The target was a nuclear transport factor 2-like protein from the feather stars (Comatulida), and the sequence used may represent one domain of it.

Target sequence: MTAANPDPSQLLAQQFTGYFYEKFQSNREQLAPLFEETSTMTFEGACFKGREQIMAKLMSLPMNMQRILSTADCQALDNTFFIVFIVGQVKSDDDHPHGFAETFLLKNVNGQISIMNSFFRLILHNV

The binder was a nanobody, numbered here sequentially along its chain, as is the target.

Starting nanobody: EVQLVESGGGLVQAGGSLRLSCVASGITLSMGLIAWYRQPPGNERDWVATIMFNMTQYADSVKGRFTVSRDNAKNTLYLQMNSLEPEDTATYYCWDFFRGIWGQGTLVTVSS

Backbone model:
């Protein structure tokens, strides 16, 4: 039995989410270049459009908010767009960890990646 | 017009070291997802390592022995290979995920 090569899209998922969550924790403002003026983020149902609104929301979240990735999946829609789906746990302050799901639609522009769309939802005990 | 060119391969004895280079033209490596693969004689290409931004991943077989780094000024990706084993003998390729482009490869032969 031989080990198969990892799926290239899975490598993208792991590399991107690793970067995003590391910068979110350690130097959140460095995420700004990943967003474009046409980017949108839905965070717990609220919509933020454009780099400024998105970054303002991200910077408003607790500075000790930590995301622990459980799984990340990626599908290439074509040569330009990739969907990344993440499930993990988030912990902030003295709260118990909560599950979360996050999705990114990534756009490849000449080898550079940007976030076109994202969705973040806490997975709570009751809907 | 977009090219990836590997170099630095050669013959080395087991336990030795080599540094491979992947020079890119027509693209900027610092923002891409770039990988090293290797093809042992008579076998399929195997994933070795990947870099995107400052994040790196390695195949278990090379972890701790191989290191990927990047020189943005020279638009060059490096693969530092230490503690080489005969099983590391292969043609090494760099690969640009987003463009689907392979380099031509550089041969590494590790003698026992």
């Amino acid at each position: 039995m031989t080990a198969a090569n990892p799926d290239p899209s899975q490598l993208l998922a792991q590399q991107f989410t690793g970067y995003f969550y590391e910068k979110f924790q350690s130097n959140r403002e460095q995420l700004a270049p990943l967003f474009e003026e046409t980017s949108t983020m839905t965070f717990e149902g609220a919509c933020f459009k454009g780099r400024e609104q998105i970054m303002a929301k991200l910077m408003s979240l607790p500075m000790n908010m930590q995301r622990i990735l459980s799984t990340a999946d990626c599908q290439a829609l074509d040569n330009t767009f990739f969907i990344v789906f993440i499930v993990g746990q988030v912990k902030s302050d003295d709260d118990h960890p909560h599950g979360f799901a996050e999705t990114f639609l990534l756009k490849n522009v000449n080898g550079q990646i940007s976030i076109m769309n994202s969705f973040f939802r806490l997975i709570l005990h009751n809907v | 017009e977009v090219q990836l060119v590997e170099s630095g391969g050669g013959l080395v004895q087991a336990g030795g070291s080599l540094r491979l280079s992947c020079v890119a033209s027509g693209i900027t490596l610092s923002m891409g997802l770039i990988a090293w693969y290797r093809q042992p004689p008579g076998n399929e290409r195997d994933w070795v390592a990947t870099i995107m931004f400052n994040m790196t991943q390695y195949a278990d077989s090379v972890k701790g022995r191989f290191t990927v780094s990047r020189d943005n000024a020279k638009n060059t990706l490096y693969l530092q290979m230490n503690s080489l084993e005969p099983e590391d003998t292969a043609t090494y390729y760099c690969w640009d995920f987003f463009r689907g482009i392979w380099g031509q490869g550089t041969l590494v032969t590790v003698s026992s």

The site on the target ran from the N-terminal loop, around Asn5, along a helical face bearing Pro8, Leu11, Leu12, Gln14, Gln15 and Tyr19. Beside it lay the strand residues Phe82, Asn108, Gln112 and Ile113 and a turn formed by Asn110 and Gly111. Every structure and every effect on binding described here came from computation, not experiment. Each step made substitutions in the parent, the best design up to that point.

## Step 1: Q57P

With Q57P, the binder's affinity was predicted to fall sharply. Gln57, in CDR2, had hydrogen-bonded to target Gln14 and lain against Gln14 and Gln15, but the variant could not be placed reliably on the target. Proline lacks a backbone NH and restricts the chain, so it may have distorted CDR2.

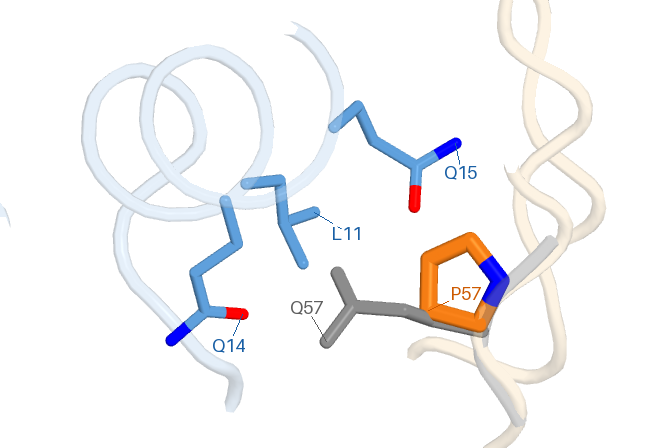
Q57P laid onto the parent's pose near target Leu11, Gln14 and Gln15, with the old side chain gray, the new one orange and target residues blue. Throughout, dashed lines are the polar contacts of just the one model drawn; the text goes by what most predictions agree on, which may be fewer bonds.

## Step 2: G32P and F53M

The variant combining G32P and F53M was a far weaker predicted binder, with no dependable pose. Gly32, in CDR1, had only grazed target Gly111, while Phe53, in CDR2, had rested against Tyr19 and Ile113. A constrained backbone or the loss of an aromatic ring could have been responsible, and the two were not separated.

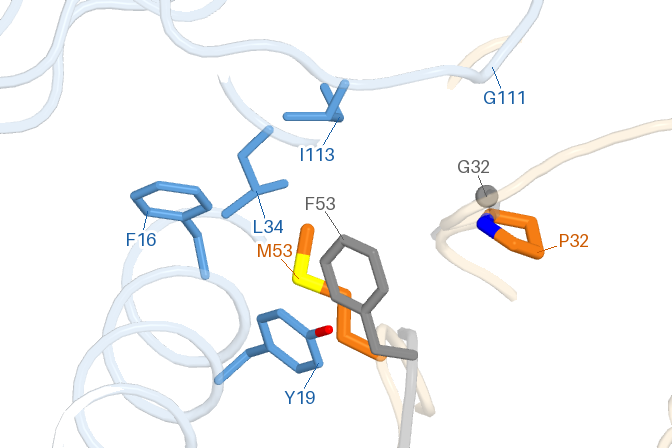
G32P and F53M with target Phe16, Tyr19, Leu34, Gly111 and Ile113.

## Step 3: Q57N

By the model's reckoning, Q57N bound about as well as the parent, which was kept. The shorter amide gave up the glutamine's contacts and instead hydrogen-bonded to target Gln15. The bond to Gln14 therefore seemed replaceable, and its loss alone was unlikely to explain the proline result.

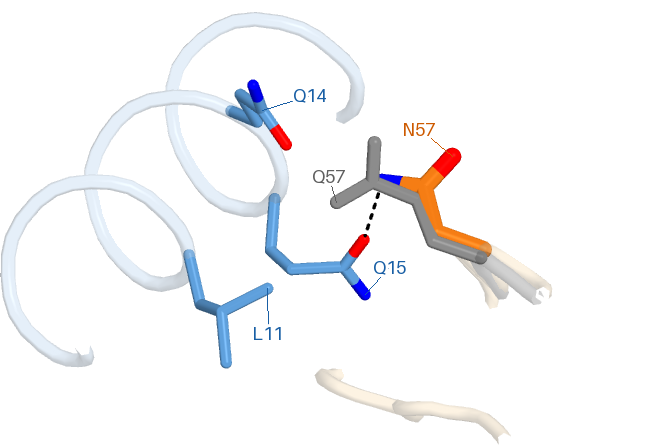
Q57N beside target Leu11, Gln14 and Gln15.

## Step 4: T56S

When the binder carried T56S, its predicted affinity held steady. Either residue at this CDR2 position merely brushed target Gln15, so the threonine methyl apparently contributed little. Binder Arg99 gained contact with target Gly111, but the parent stayed.

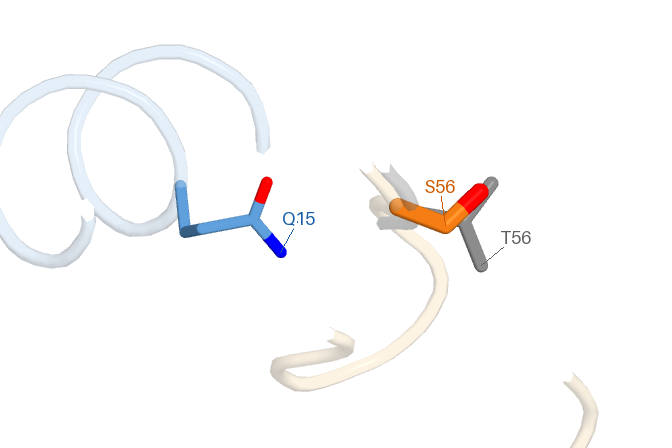
T56S beside target Gln15.

## Step 5: F98R

As a variant of the parent, F98R was predicted to be a much weaker binder, and its position on the target was uncertain. The CDR3 residue Phe98 had nestled among target Leu12, Phe82, Asn108, Gly111 and Ile113. These largely nonpolar surroundings suited a phenyl ring and probably offered little compensation for burying a charge.

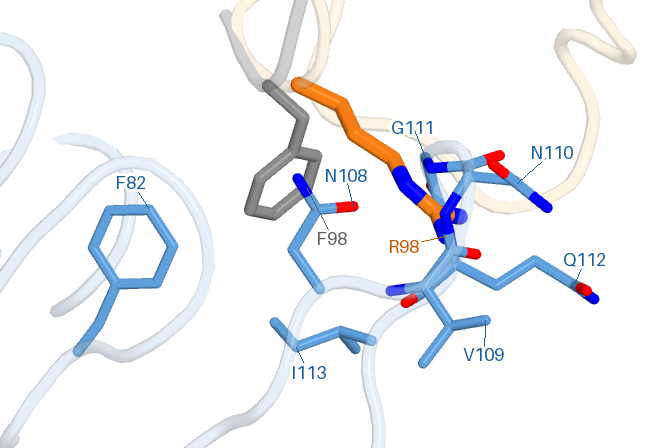
F98R laid onto the parent's pose, with target Phe82 and Asn108 through Ile113.

## Step 6: G32A

The model rated G32A a stronger binder, and it became the parent. Alanine touched target Gly111 as lightly as glycine had, while neighbouring binder Met31 gained contact with target Ile113. Alanine narrows the backbone's options less severely than proline and may have steadied CDR1, although the direct contacts did not explain the gain.

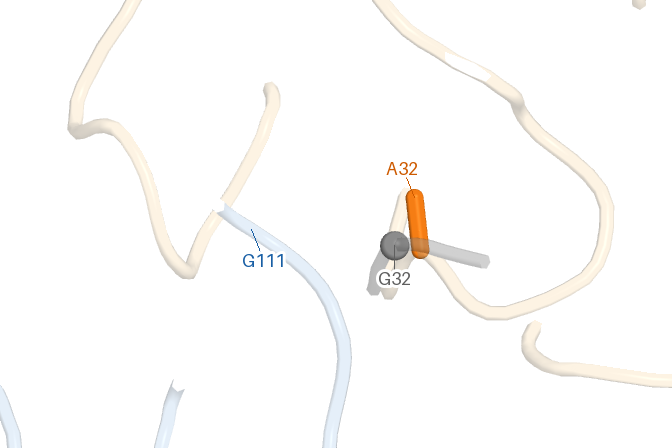
G32A beside target Gly111.

## Step 7: T28S

T28S left the predicted affinity essentially unchanged and was not retained. Thr28, in CDR1, had skimmed target Gln112, whereas serine made no persistent contact. Binder Phe53 also lost a contact it made with target Leu34 in this parent, without evident cost.

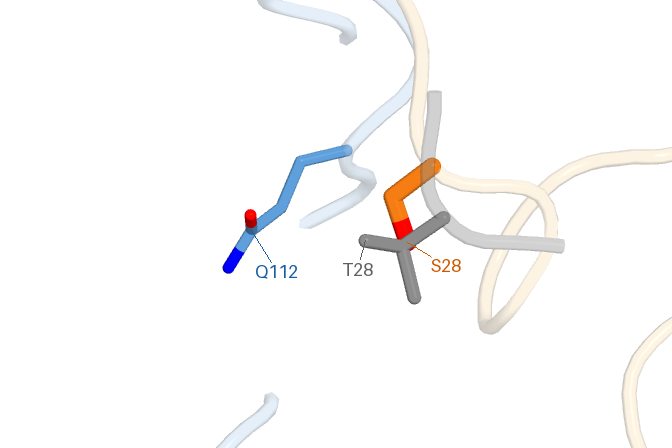
T28S near target Gln112.

## Step 8: R99T

The R99T variant was a weaker predicted binder than the parent. Arg99, in CDR3, had hydrogen-bonded to the backbone of target Asn110, and the shorter threonine found no lasting partner.

Elsewhere, binder Phe98 lost a backbone hydrogen bond to target Asn108, Met55 its packing against Gln15, and Phe53 its contact with Leu34, though Phe97 gained contact with Ser9. Arginine's reach may have helped secure CDR3 against the target's turn.

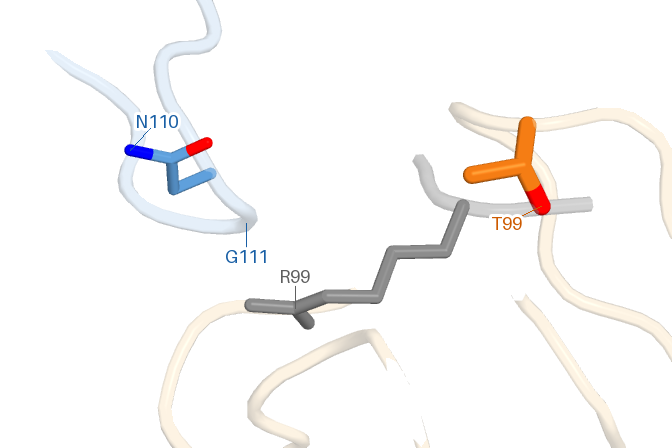
R99T beside target Asn110 and Gly111.

## Step 9: M31E

By the model's estimate, M31E bound far more weakly than the parent. Met31, in CDR1, had lain against target Ile113, while glutamate hydrogen-bonded to Gln112 instead. The binder's Phe53 again lost target Leu34, and its Phe98 lost the backbone bond to Asn108. The new hydrogen bond probably could not repay the cost of bringing a carboxylate near nonpolar surface.

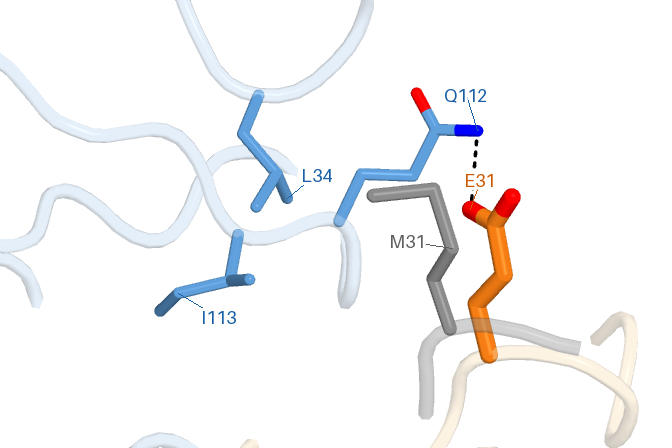
M31E with target Leu34, Gln112 and Ile113.

## Step 10: F98V

With F98V, the computed affinity dropped steeply and no trustworthy pose emerged. Valine is nonpolar but probably too short to span the space that Phe98 filled among target Leu12, Phe82 and Ile113. Together with the arginine result, this suggested that size and shape mattered as well as hydrophobicity.

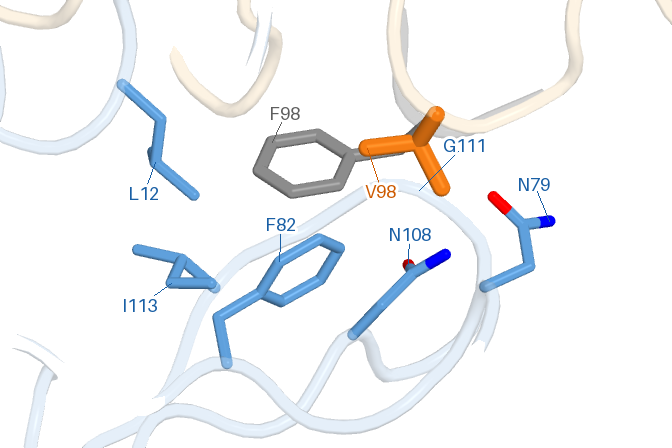
F98V laid onto the parent's pose, with target Leu12, Asn79, Phe82, Asn108, Gly111 and Ile113.

## Step 11: W95F

W95F made a far weaker predicted binder, which the model could not dock with confidence. Trp95, in CDR3, had lain against target Pro8, a favourable pairing of aromatic and proline rings. That modest contact hardly explained so large an effect, and the bigger indole may also have supported the nanobody's own structure.

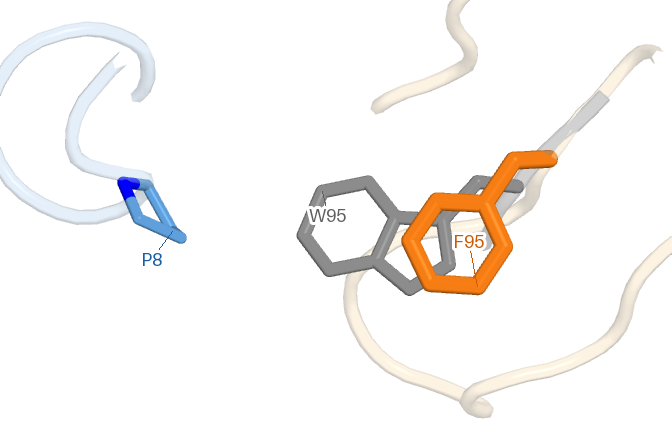
W95F beside target Pro8.

## Step 12: F98K and R99L

The model judged the variant with F98K and R99L much weaker than the parent and gave it no reliable pose. Lysine replaced the ring seated by target Phe82 and Ile113 with a charge, and leucine could not reproduce arginine's hydrogen bond to Asn110. Both fitted earlier losses at these CDR3 positions, but their shares were unknown.

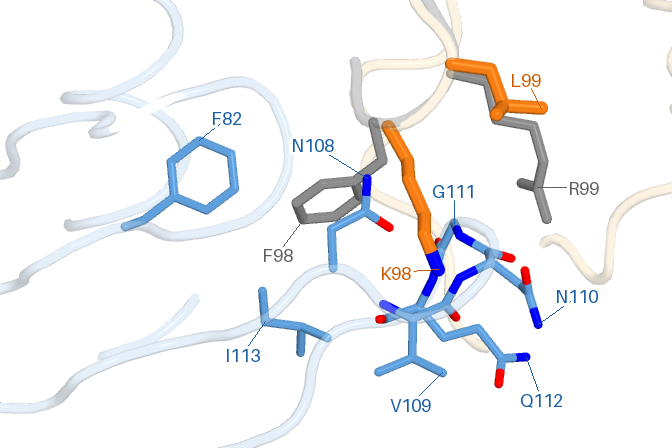
F98K and R99L laid onto the parent's pose, with target Phe82 and Asn108 through Ile113.

## Step 13: S30E and L33M

When the binder carried S30E and L33M, both in CDR1, its predicted affinity rose, and the pair was carried forward. Position 30 made no sustained target contact as serine or glutamate. Leu33 had met target Leu12, and the longer, flexible methionine reached Leu11 as well, while binder Met31 lost its contact with Ile113. Wider coverage of the helix was a plausible cause, but neither substitution was tested alone.

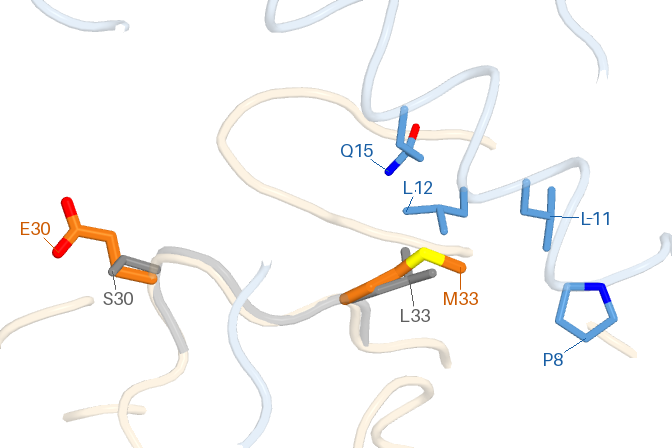
S30E and L33M with target Pro8, Leu11, Leu12 and Gln15.

## Step 14: T28S

As a variant of the new parent, T28S was predicted to be an equally effective binder and was not adopted. Both side chains just grazed target Gln112. Binder Gln57 exchanged its hydrogen bond to target Gln14 for one to the backbone of Leu11, again suggesting latitude in its choice of partner.

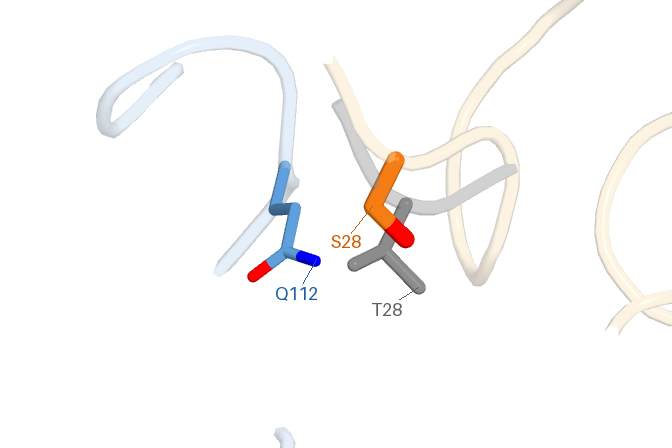
T28S beside target Gln112.

## Step 15: M52L

By the model's reckoning, M52L bound more strongly, and it became the parent. Met52, in CDR2, had contacted target Leu12, Gln15 and Ile113. Leucine kept Gln15, relinquished the others and reached Phe16, while binder Phe53 regained a contact with Ile113 seen in the starting design. The branched, less flexible side chain may have fitted the helix more snugly and left Ile113 to its neighbour.

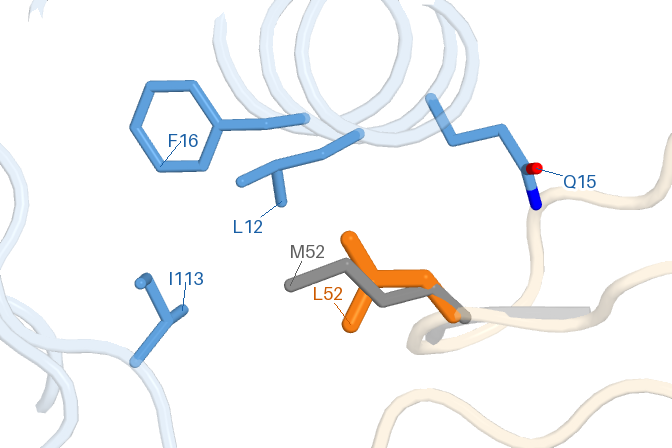
M52L among target Leu12, Gln15, Phe16 and Ile113.

## Step 16: F97K and F98I

With F97K and F98I, the expected affinity fell sharply and the pose became uncertain. Phe97 had bridged target Pro8 and Phe82, next to Phe98 in its nonpolar recess. Removing both CDR3 rings probably stripped away much of this packing, although neither substitution could be blamed individually.

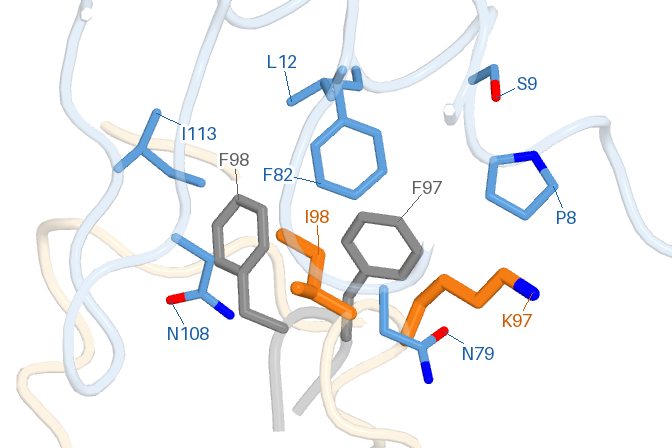
F97K and F98I with target Pro8, Ser9, Leu12, Asn79, Phe82, Asn108 and Ile113.

## Step 17: L52P

The L52P variant was predicted to be a far weaker binder, with no convincing placement on the target. Leu52 had lain against target Gln15 and Phe16. Proline has less reach than leucine or methionine and may also have bent CDR2 out of shape.

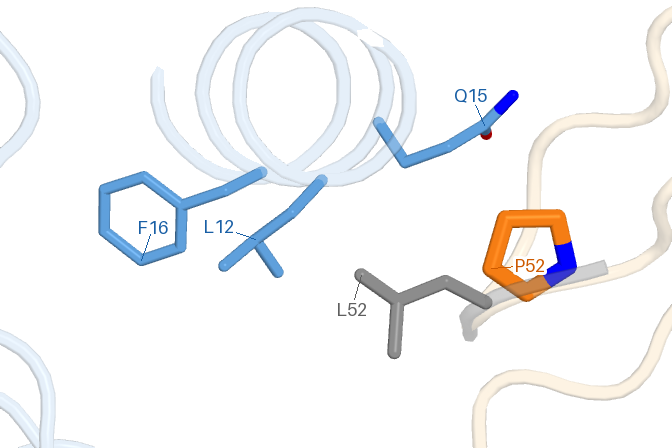
L52P near target Leu12, Gln15 and Phe16.

## The resulting design

The best design came from step 15 and carried S30E, G32A, L33M and M52L. Its predicted binding was far better than that of the starting nanobody, and its interface was modelled with confidence.

Final nanobody: EVQLVESGGGLVQAGGSLRLSCVASGITLEMAMIAWYRQPPGNERDWVATILFNMTQYADSVKGRFTVSRDNAKNTLYLQMNSLEPEDTATYYCWDFFRGIWGQGTLVTVSS

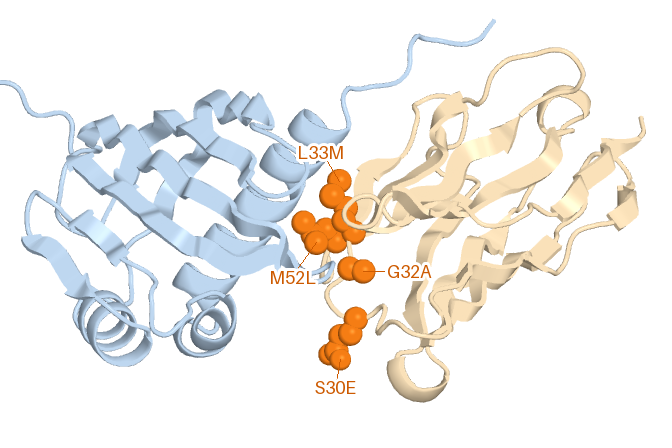
The whole final complex, with the target pale blue, the binder pale orange and side chains that differ from the start as orange spheres.

The predictions favoured an aromatic CDR3: binder Phe98 among target Leu12, Phe82 and Ile113, Trp95 against Pro8, and probably Phe97 between Pro8 and Phe82. At position 99 they favoured a long hydrogen-bond donor, arginine, reaching the backbone of target Asn110.

Along the helix, they preferred binder Leu52 against target Gln15 and Phe16. In CDR1 they preferred alanine at 32, methionine over glutamate at 31, and Met33 over the target's leucines, tested only together with Glu30. Binder Phe53 and Met55 covered target Tyr19, and framework Arg45 and Trp47 made backbone hydrogen bonds to Asn5, though none was varied alone. Positions 28 and 56 accepted serine, and 57 accepted either amide.

The predictions argued against charge at binder positions 31 and 98, smaller side chains at 95, 98 and 99, and proline at 52 or 57. They favoured keeping the aromatic core intact and refining the fit around it with small, mostly nonpolar changes.